# Mutating a minibinder against an MmcQ/YjbR family protein

The starting design was a 90-residue helical minibinder modelled against an MmcQ/YjbR family DNA-binding protein.

Target: MAVIEDVRALGTQLERSYPVYVHGRLKFRVGQIVYVAFSLDESVMGFAFPKEERAALVGGDPRKFQMPSATDLRFNWVHADLASLEPAEARELVVDAWRMVVPQKLARAYDLAHPDGPG

Starting binder: QKLSIDEQYEKIMRKLAKKYHGVLYDAPPDSPESKKFRKEYRRKMRKLYRKNGLEIPEEELEEDYIVNAVAQGIPEDYDEEDYEDFDDDE

This is the structural model for those sequences.
Amino acid sequence: MAVIEDVRALGTQLERSYPVYVHGRLKFRVGQIVYVAFSLDESVMGFAFPKEERAALVGGDPRKFQMPSATDLRFNWVHADLASLEPAEARELVVDAWRMVVPQKLARAYDLAHPDGPG
Amino acid sequence: QKLSIDEQYEKIMRKLAKKYHGVLYDAPPDSPESKKFRKEYRRKMRKLYRKNGLEIPEEELEEDYIVNAVAQGIPEDYDEEDYEDFDDDE
């Protein structure tokens, strides 16, 4: 079962990424772009994910994944219940989200340095 | 010929992303260029909503919302290599 501490370090360790609190919610940013955000109670992780593939993700495992709020439906964004994820699974989702918001060169460099993923 | 509100929104986001992607990646949020970016976004979005008989929700005026909305318009094939080359021989 994943908790926020299983992914918190990635918010600092991924290149150009830094953590920030906005209205009490932890977020991970690249520049000004938020690619991961947590609910106030830290039970839900929102993360960047292709909106064209989102319905399949949610439909395939609705206990893990949920659609975002109505105002966020236009974004490449989806929610996960952290407790329903394995820690390694949660870390992979964070790295996938980060890949979506950094230039391709940076994402490719990460993949070469981490052939087995974030661990 | 007439675009829906969502199609007009997407077009505005692509134009703003093209103009401001450097701001999104490299500028501090309180910089003059970030303030100019958000001002232009708010003006264009208020105009779009009013033209369609709507009021823009308060949530859509928040800084992180604006940034993430415009970030949707950045091309998937964006490559920092073109951006990081500071010694252009041309």

The end of binder helix 1 lay against target Val30, Gln32 and Ile33, while helix 3 ran from that strand region across to target Phe75. An acidic binder loop faced target Thr71 and Arg74, and the tail reached target Arg16, Pro103 and Arg108. All structures and effects described here came from computation, and none was measured. Each binder variant was compared with the baseline, the best design up to that point.

## Around target Gln32, Arg74 and Phe75

A27V changed a binder loop alanine whose backbone hydrogen-bonded to target Gln32. Predicted affinity held steady, so the mutation was not kept. Valine made the same bond, which needs no particular side chain.

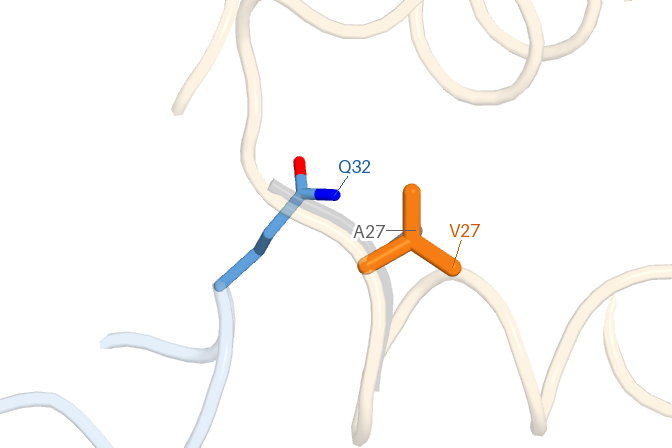
A27V beside target Gln32, with the old side chain gray, the new one orange and target residues blue. Only one of the repeated predictions is pictured each time, with dashes for its possible hydrogen bonds; some don't hold up in repeat predictions, and the text doesn't count them.

E60D shortened a loop glutamate that formed a salt bridge with target Arg74. The variant underperformed in silico. Aspartate kept the charge but found no lasting contact, probably because it was too short to reach the arginine.

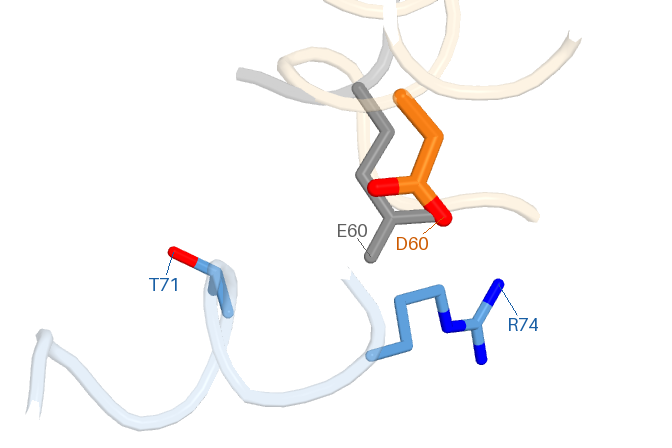
E60D with target Thr71 and Arg74.

N68Q lengthened a helix 3 asparagine that hydrogen-bonded to the backbone of target Val34 and rested against Val34 and Phe75. Predicted affinity rose, and this became the baseline. Glutamine kept the bond and the Phe75 contact. Its extra methylene may have let the amide meet the backbone more comfortably.

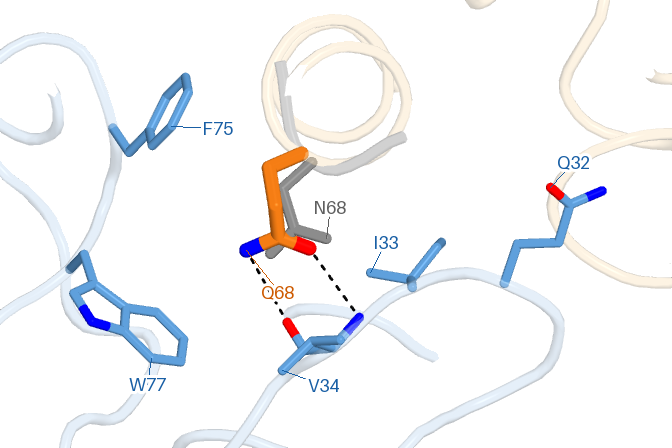
N68Q among target Ile33, Val34 and Phe75.

## The tail and the end of helix 1

E80D altered a helix 4 glutamate that paired with target Arg16 and lay against Pro103. The prediction was essentially unchanged, and the baseline stood. Aspartate kept both contacts, suggesting that either length of acid fits here.

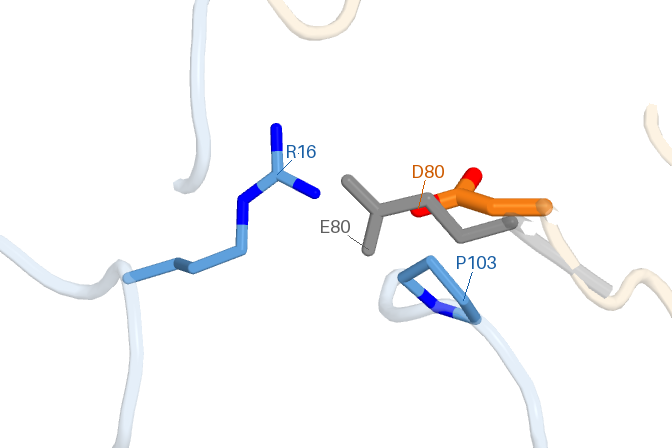
E80D with target Arg16 and Pro103.

P28S replaced a loop proline that only grazed target Gln32. It came out behind in the prediction. Serine grazed the same residue, so the contacts did not explain the loss, though proline may have stiffened the loop.

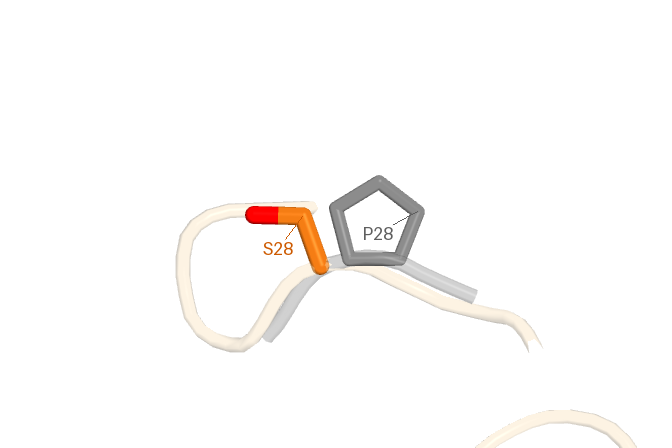
P28S, with no target residue near enough to be drawn.

Y25T removed a helix 1 tyrosine that nestled against target Val30, Ile33 and Pro103 and hydrogen-bonded to the Val101 backbone. Predicted affinity fell sharply. Threonine merely brushed target Gly31 and Ile33, apparently too small to fill this hydrophobic patch or reach the backbone beyond it.

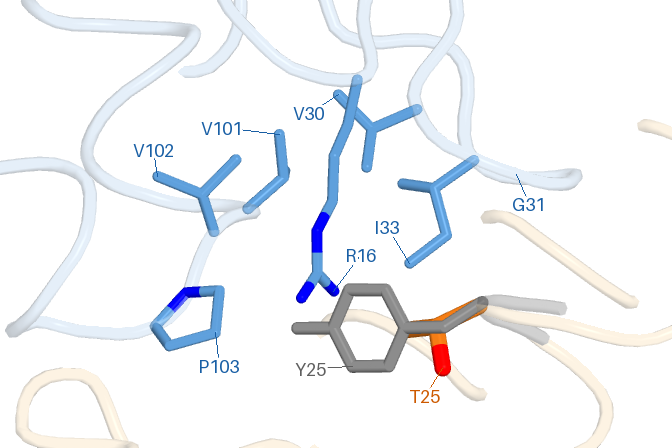
Y25T with target Val30, Ile33, Val101 and Pro103.

## Helix 3 and the surrounding loops

D64Q neutralized a helix 3 aspartate that formed salt bridges with target Lys27 and Arg29. The variant outperformed the baseline in silico and replaced it, carrying N68Q+D64Q forward. Glutamine hydrogen-bonded to target Arg29 and the Gln32 backbone. A longer amide that both donates and accepts hydrogen bonds may suit this spot better than a charge that is costly to desolvate.

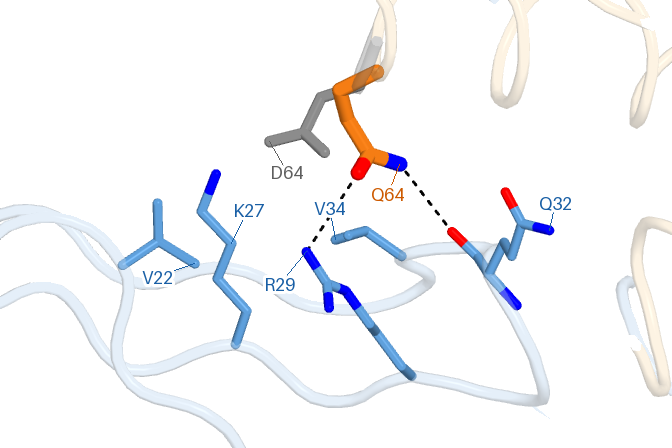
D64Q with target Lys27, Arg29 and Gln32.

E76K reversed the charge of a loop residue in glancing contact with target Gln104. It was expected neither to help nor to hurt and was set aside. Lysine only skimmed target Pro50 and Gln104, consistent with a peripheral position.

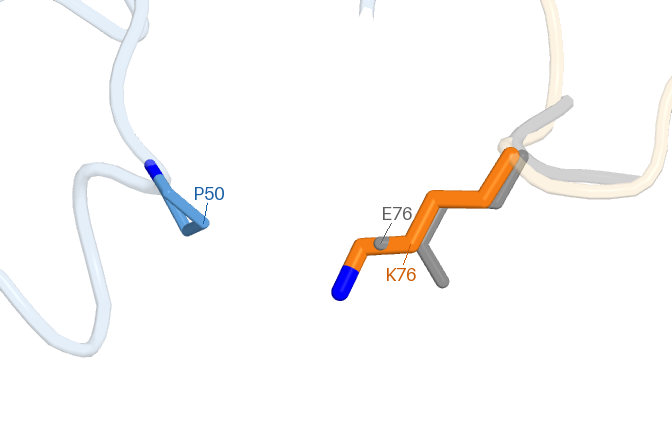
E76K near target Pro50.

Q72I replaced a helix 3 glutamine that leaned on target Phe75 and hydrogen-bonded to the Asn76 backbone. It came out far behind in the prediction. Isoleucine still touched Phe75 and bonded to Asn76 through its own backbone, but the binder shifted, and its Val23, Tyr65 and Tyr78 lost their respective contacts with target Gln32, Arg74 and Pro103. The glutamine amide may have helped hold the binder in register.

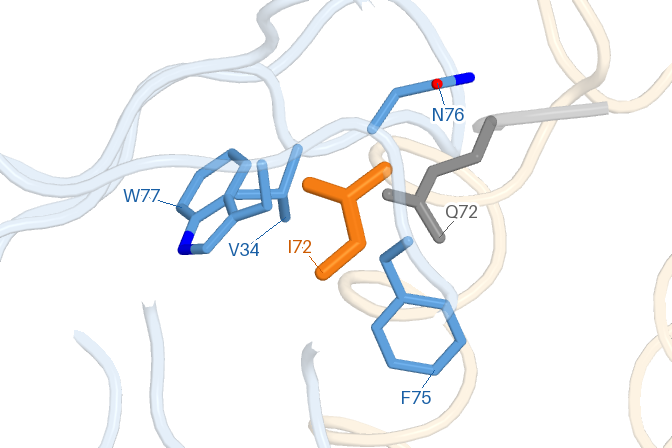
Q72I with target Phe75, Asn76 and Trp77.

Y65W enlarged a helix 3 tyrosine that hydrogen-bonded to target Arg74 and sat against Phe75. The mutation was expected to hurt badly. Tryptophan kept only the Phe75 contact, so the lost polar link, perhaps along with the added bulk, was the likely cause.

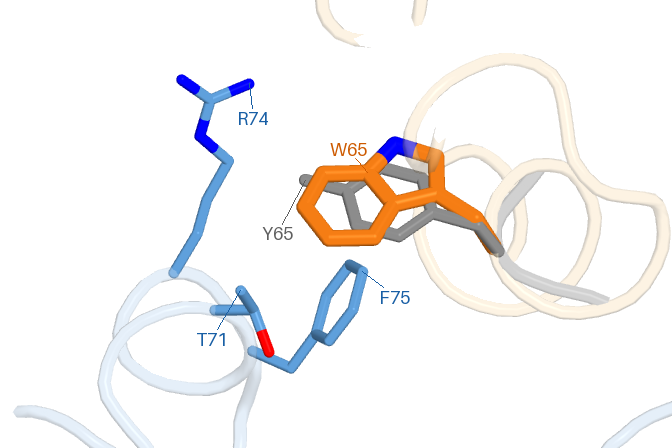
Y65W with target Thr71, Arg74 and Phe75.

Y65K put lysine in place of that same tyrosine. Predicted affinity barely moved, and tyrosine stayed. Lysine lay along target Phe75 and formed a salt bridge with Asp72, while binder Tyr9 gained a hydrogen bond to target Arg74. The position seemed to need a polar partner as well as packing, with the ring itself dispensable.

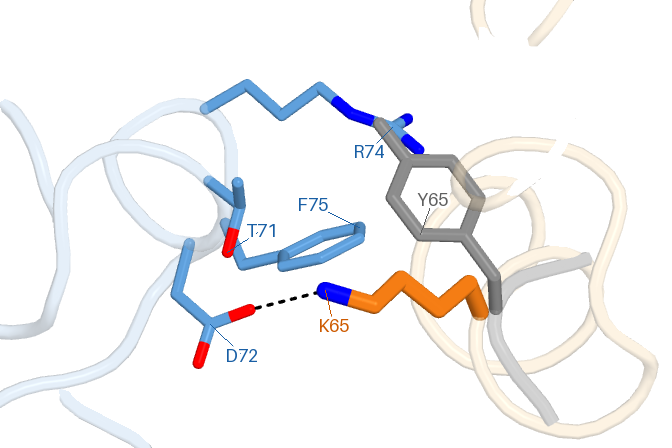
Y65K with target Asp72, Arg74 and Phe75.

P29I exchanged a loop proline that now scarcely met target Gln32. The variant tied with the baseline in silico and was not adopted. Isoleucine made fuller contact with Gln32, but hydrophobic bulk against this polar residue apparently added little.

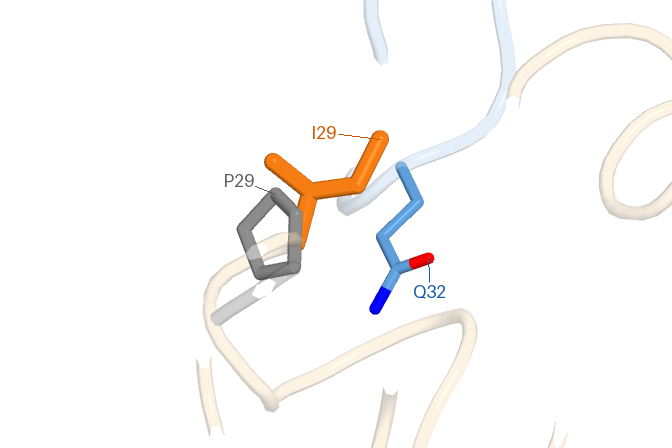
P29I beside target Gln32.

## The acidic loop and the face of helix 3

E60S removed the binder carboxylate that paired with target Arg74. Predicted affinity fell steeply. The variant could not be placed reliably on the target, leaving its contacts unknown. Together with the aspartate result, this suggested that both charge and reach mattered.

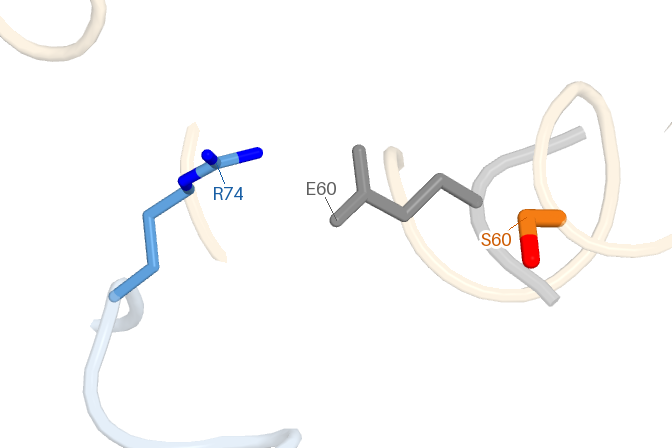
E60S with target Arg74.

Q68W put a large ring in place of the glutamine that bonded to the target Val34 backbone and touched Val34 and Phase-neighboring Phe75. It underperformed by a wide margin in silico. Tryptophan held no stable contact and the binder moved, separating its Leu24 from target Ile33 and breaking its Tyr25 bond to target Val101. The indole was probably too bulky for a site suited to a slim amide.

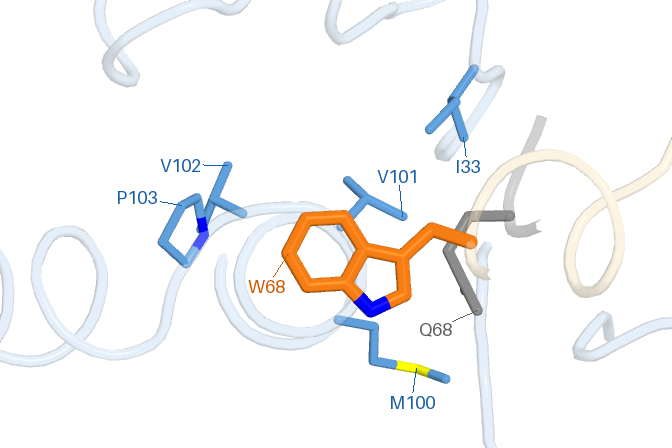
Q68W with target Ile33, Met100 and Val101.

E59V replaced a loop glutamate that touched and hydrogen-bonded to target Thr71. The prediction stayed level, and glutamate was retained. Valine hardly reached Thr71, which implied that the original bond contributed little.

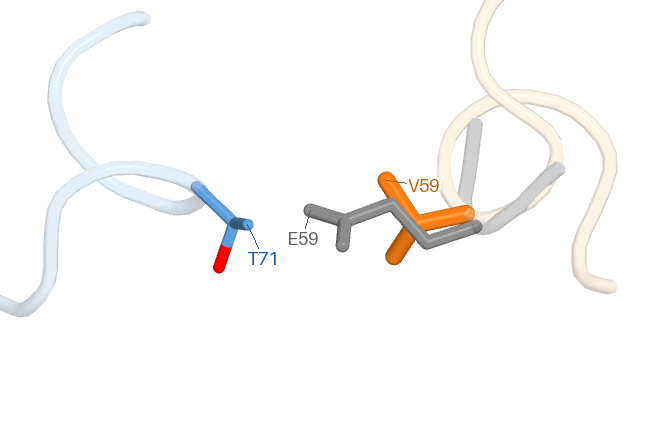
E59V beside target Thr71.

V67Q introduced an amide where a helix 3 valine rested against target Gln32 and Ile33. It was expected to hurt considerably. Glutamine hydrogen-bonded to Gln32, and binder Gln64 gained a bond to target Lys27, but the Ile33 contact disappeared. The new bonds apparently could not make up for that hydrophobic packing.

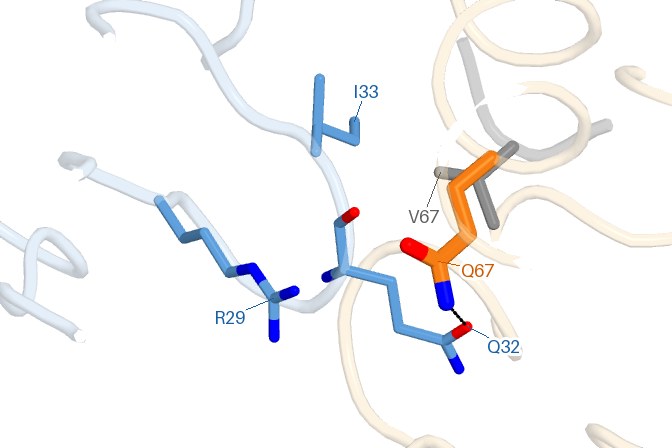
V67Q with target Arg29, Gln32 and Ile33.

A69G removed the methyl group of a helix 3 alanine that lightly touched target Phe75. It came out ahead in the prediction and joined the baseline. Glycine's own contact remained marginal, but binder Tyr65 gained a hydrogen bond to the target Thr71 backbone. Although glycine usually destabilizes helices, the extra room may have let this one settle more favorably.

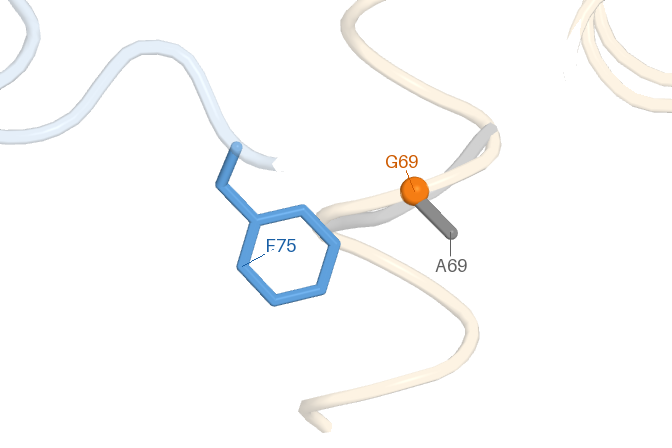
A69G beside target Phe75.

## Helix 1 and its adjoining loop

Y9W enlarged a helix 1 tyrosine that lay against target Arg74. Predicted affinity was about the same, and the baseline remained. Tryptophan also reached target Phe75, but binder Tyr65 lost its bond to the target Thr71 backbone, so gain and loss may have cancelled.

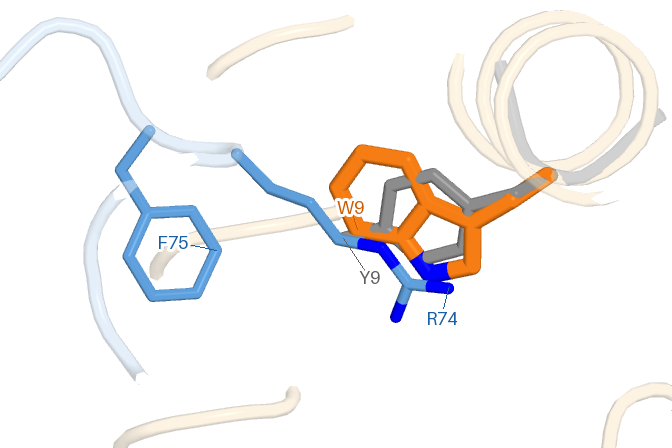
Y9W with target Arg74 and Phe75.

A27K placed a positive charge on the loop residue whose backbone bonded to target Gln32. It made no appreciable difference in silico and was left out. As with valine, the bond persisted and the side chain added no contact.

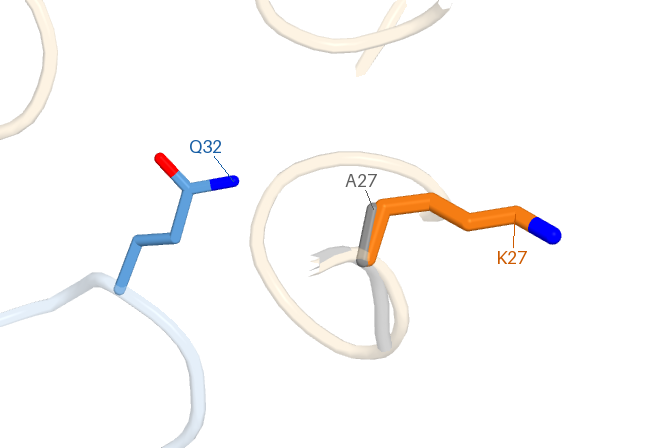
A27K beside target Gln32.

## What the target wants

The best design was N68Q+D64Q+A69G, with all its mutations in helix 3. It came out far ahead of the starting design in the prediction, with a confidently modelled interface.

Final binder: QKLSIDEQYEKIMRKLAKKYHGVLYDAPPDSPESKKFRKEYRRKMRKLYRKNGLEIPEEELEEQYIVQGVAQGIPEDYDEEDYEDFDDDE

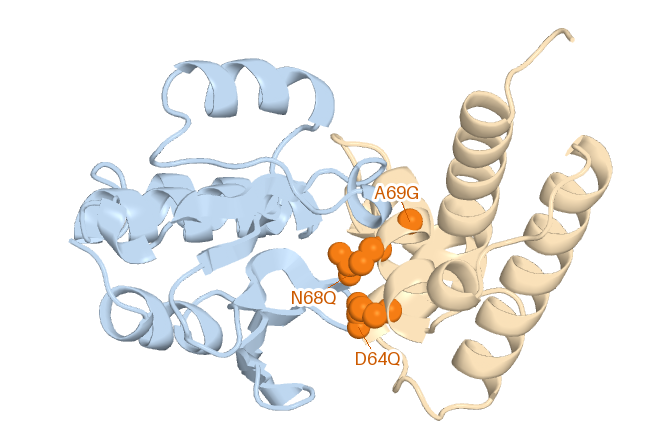
The final complex, with the target pale blue, the binder pale orange and the mutated side chains as orange spheres.

The predictions favored hydrophobic cover for target Ile33, supplied by the large ring of binder Tyr25 and the compact Val67. They favored glutamines at binder positions 64, 68 and 72, reaching the target backbone at Gln32, Val34 and Asn76. Target Arg74 was best served by a full-length glutamate at binder position 60. Beside target Phe75, binder position 65 suited a long side chain with a polar tip, either tyrosine or lysine, and position 69 did better with glycine than alanine.

Binder positions 9, 27, 29, 59, 76 and 80 tolerated the substitutions tried, without predicted gain. The changes to avoid, by these predictions, were shrinking binder Tyr25 or Glu60, making Val67 polar, exchanging Pro28 for serine or Gln72 for isoleucine, and placing tryptophan at 65 or 68.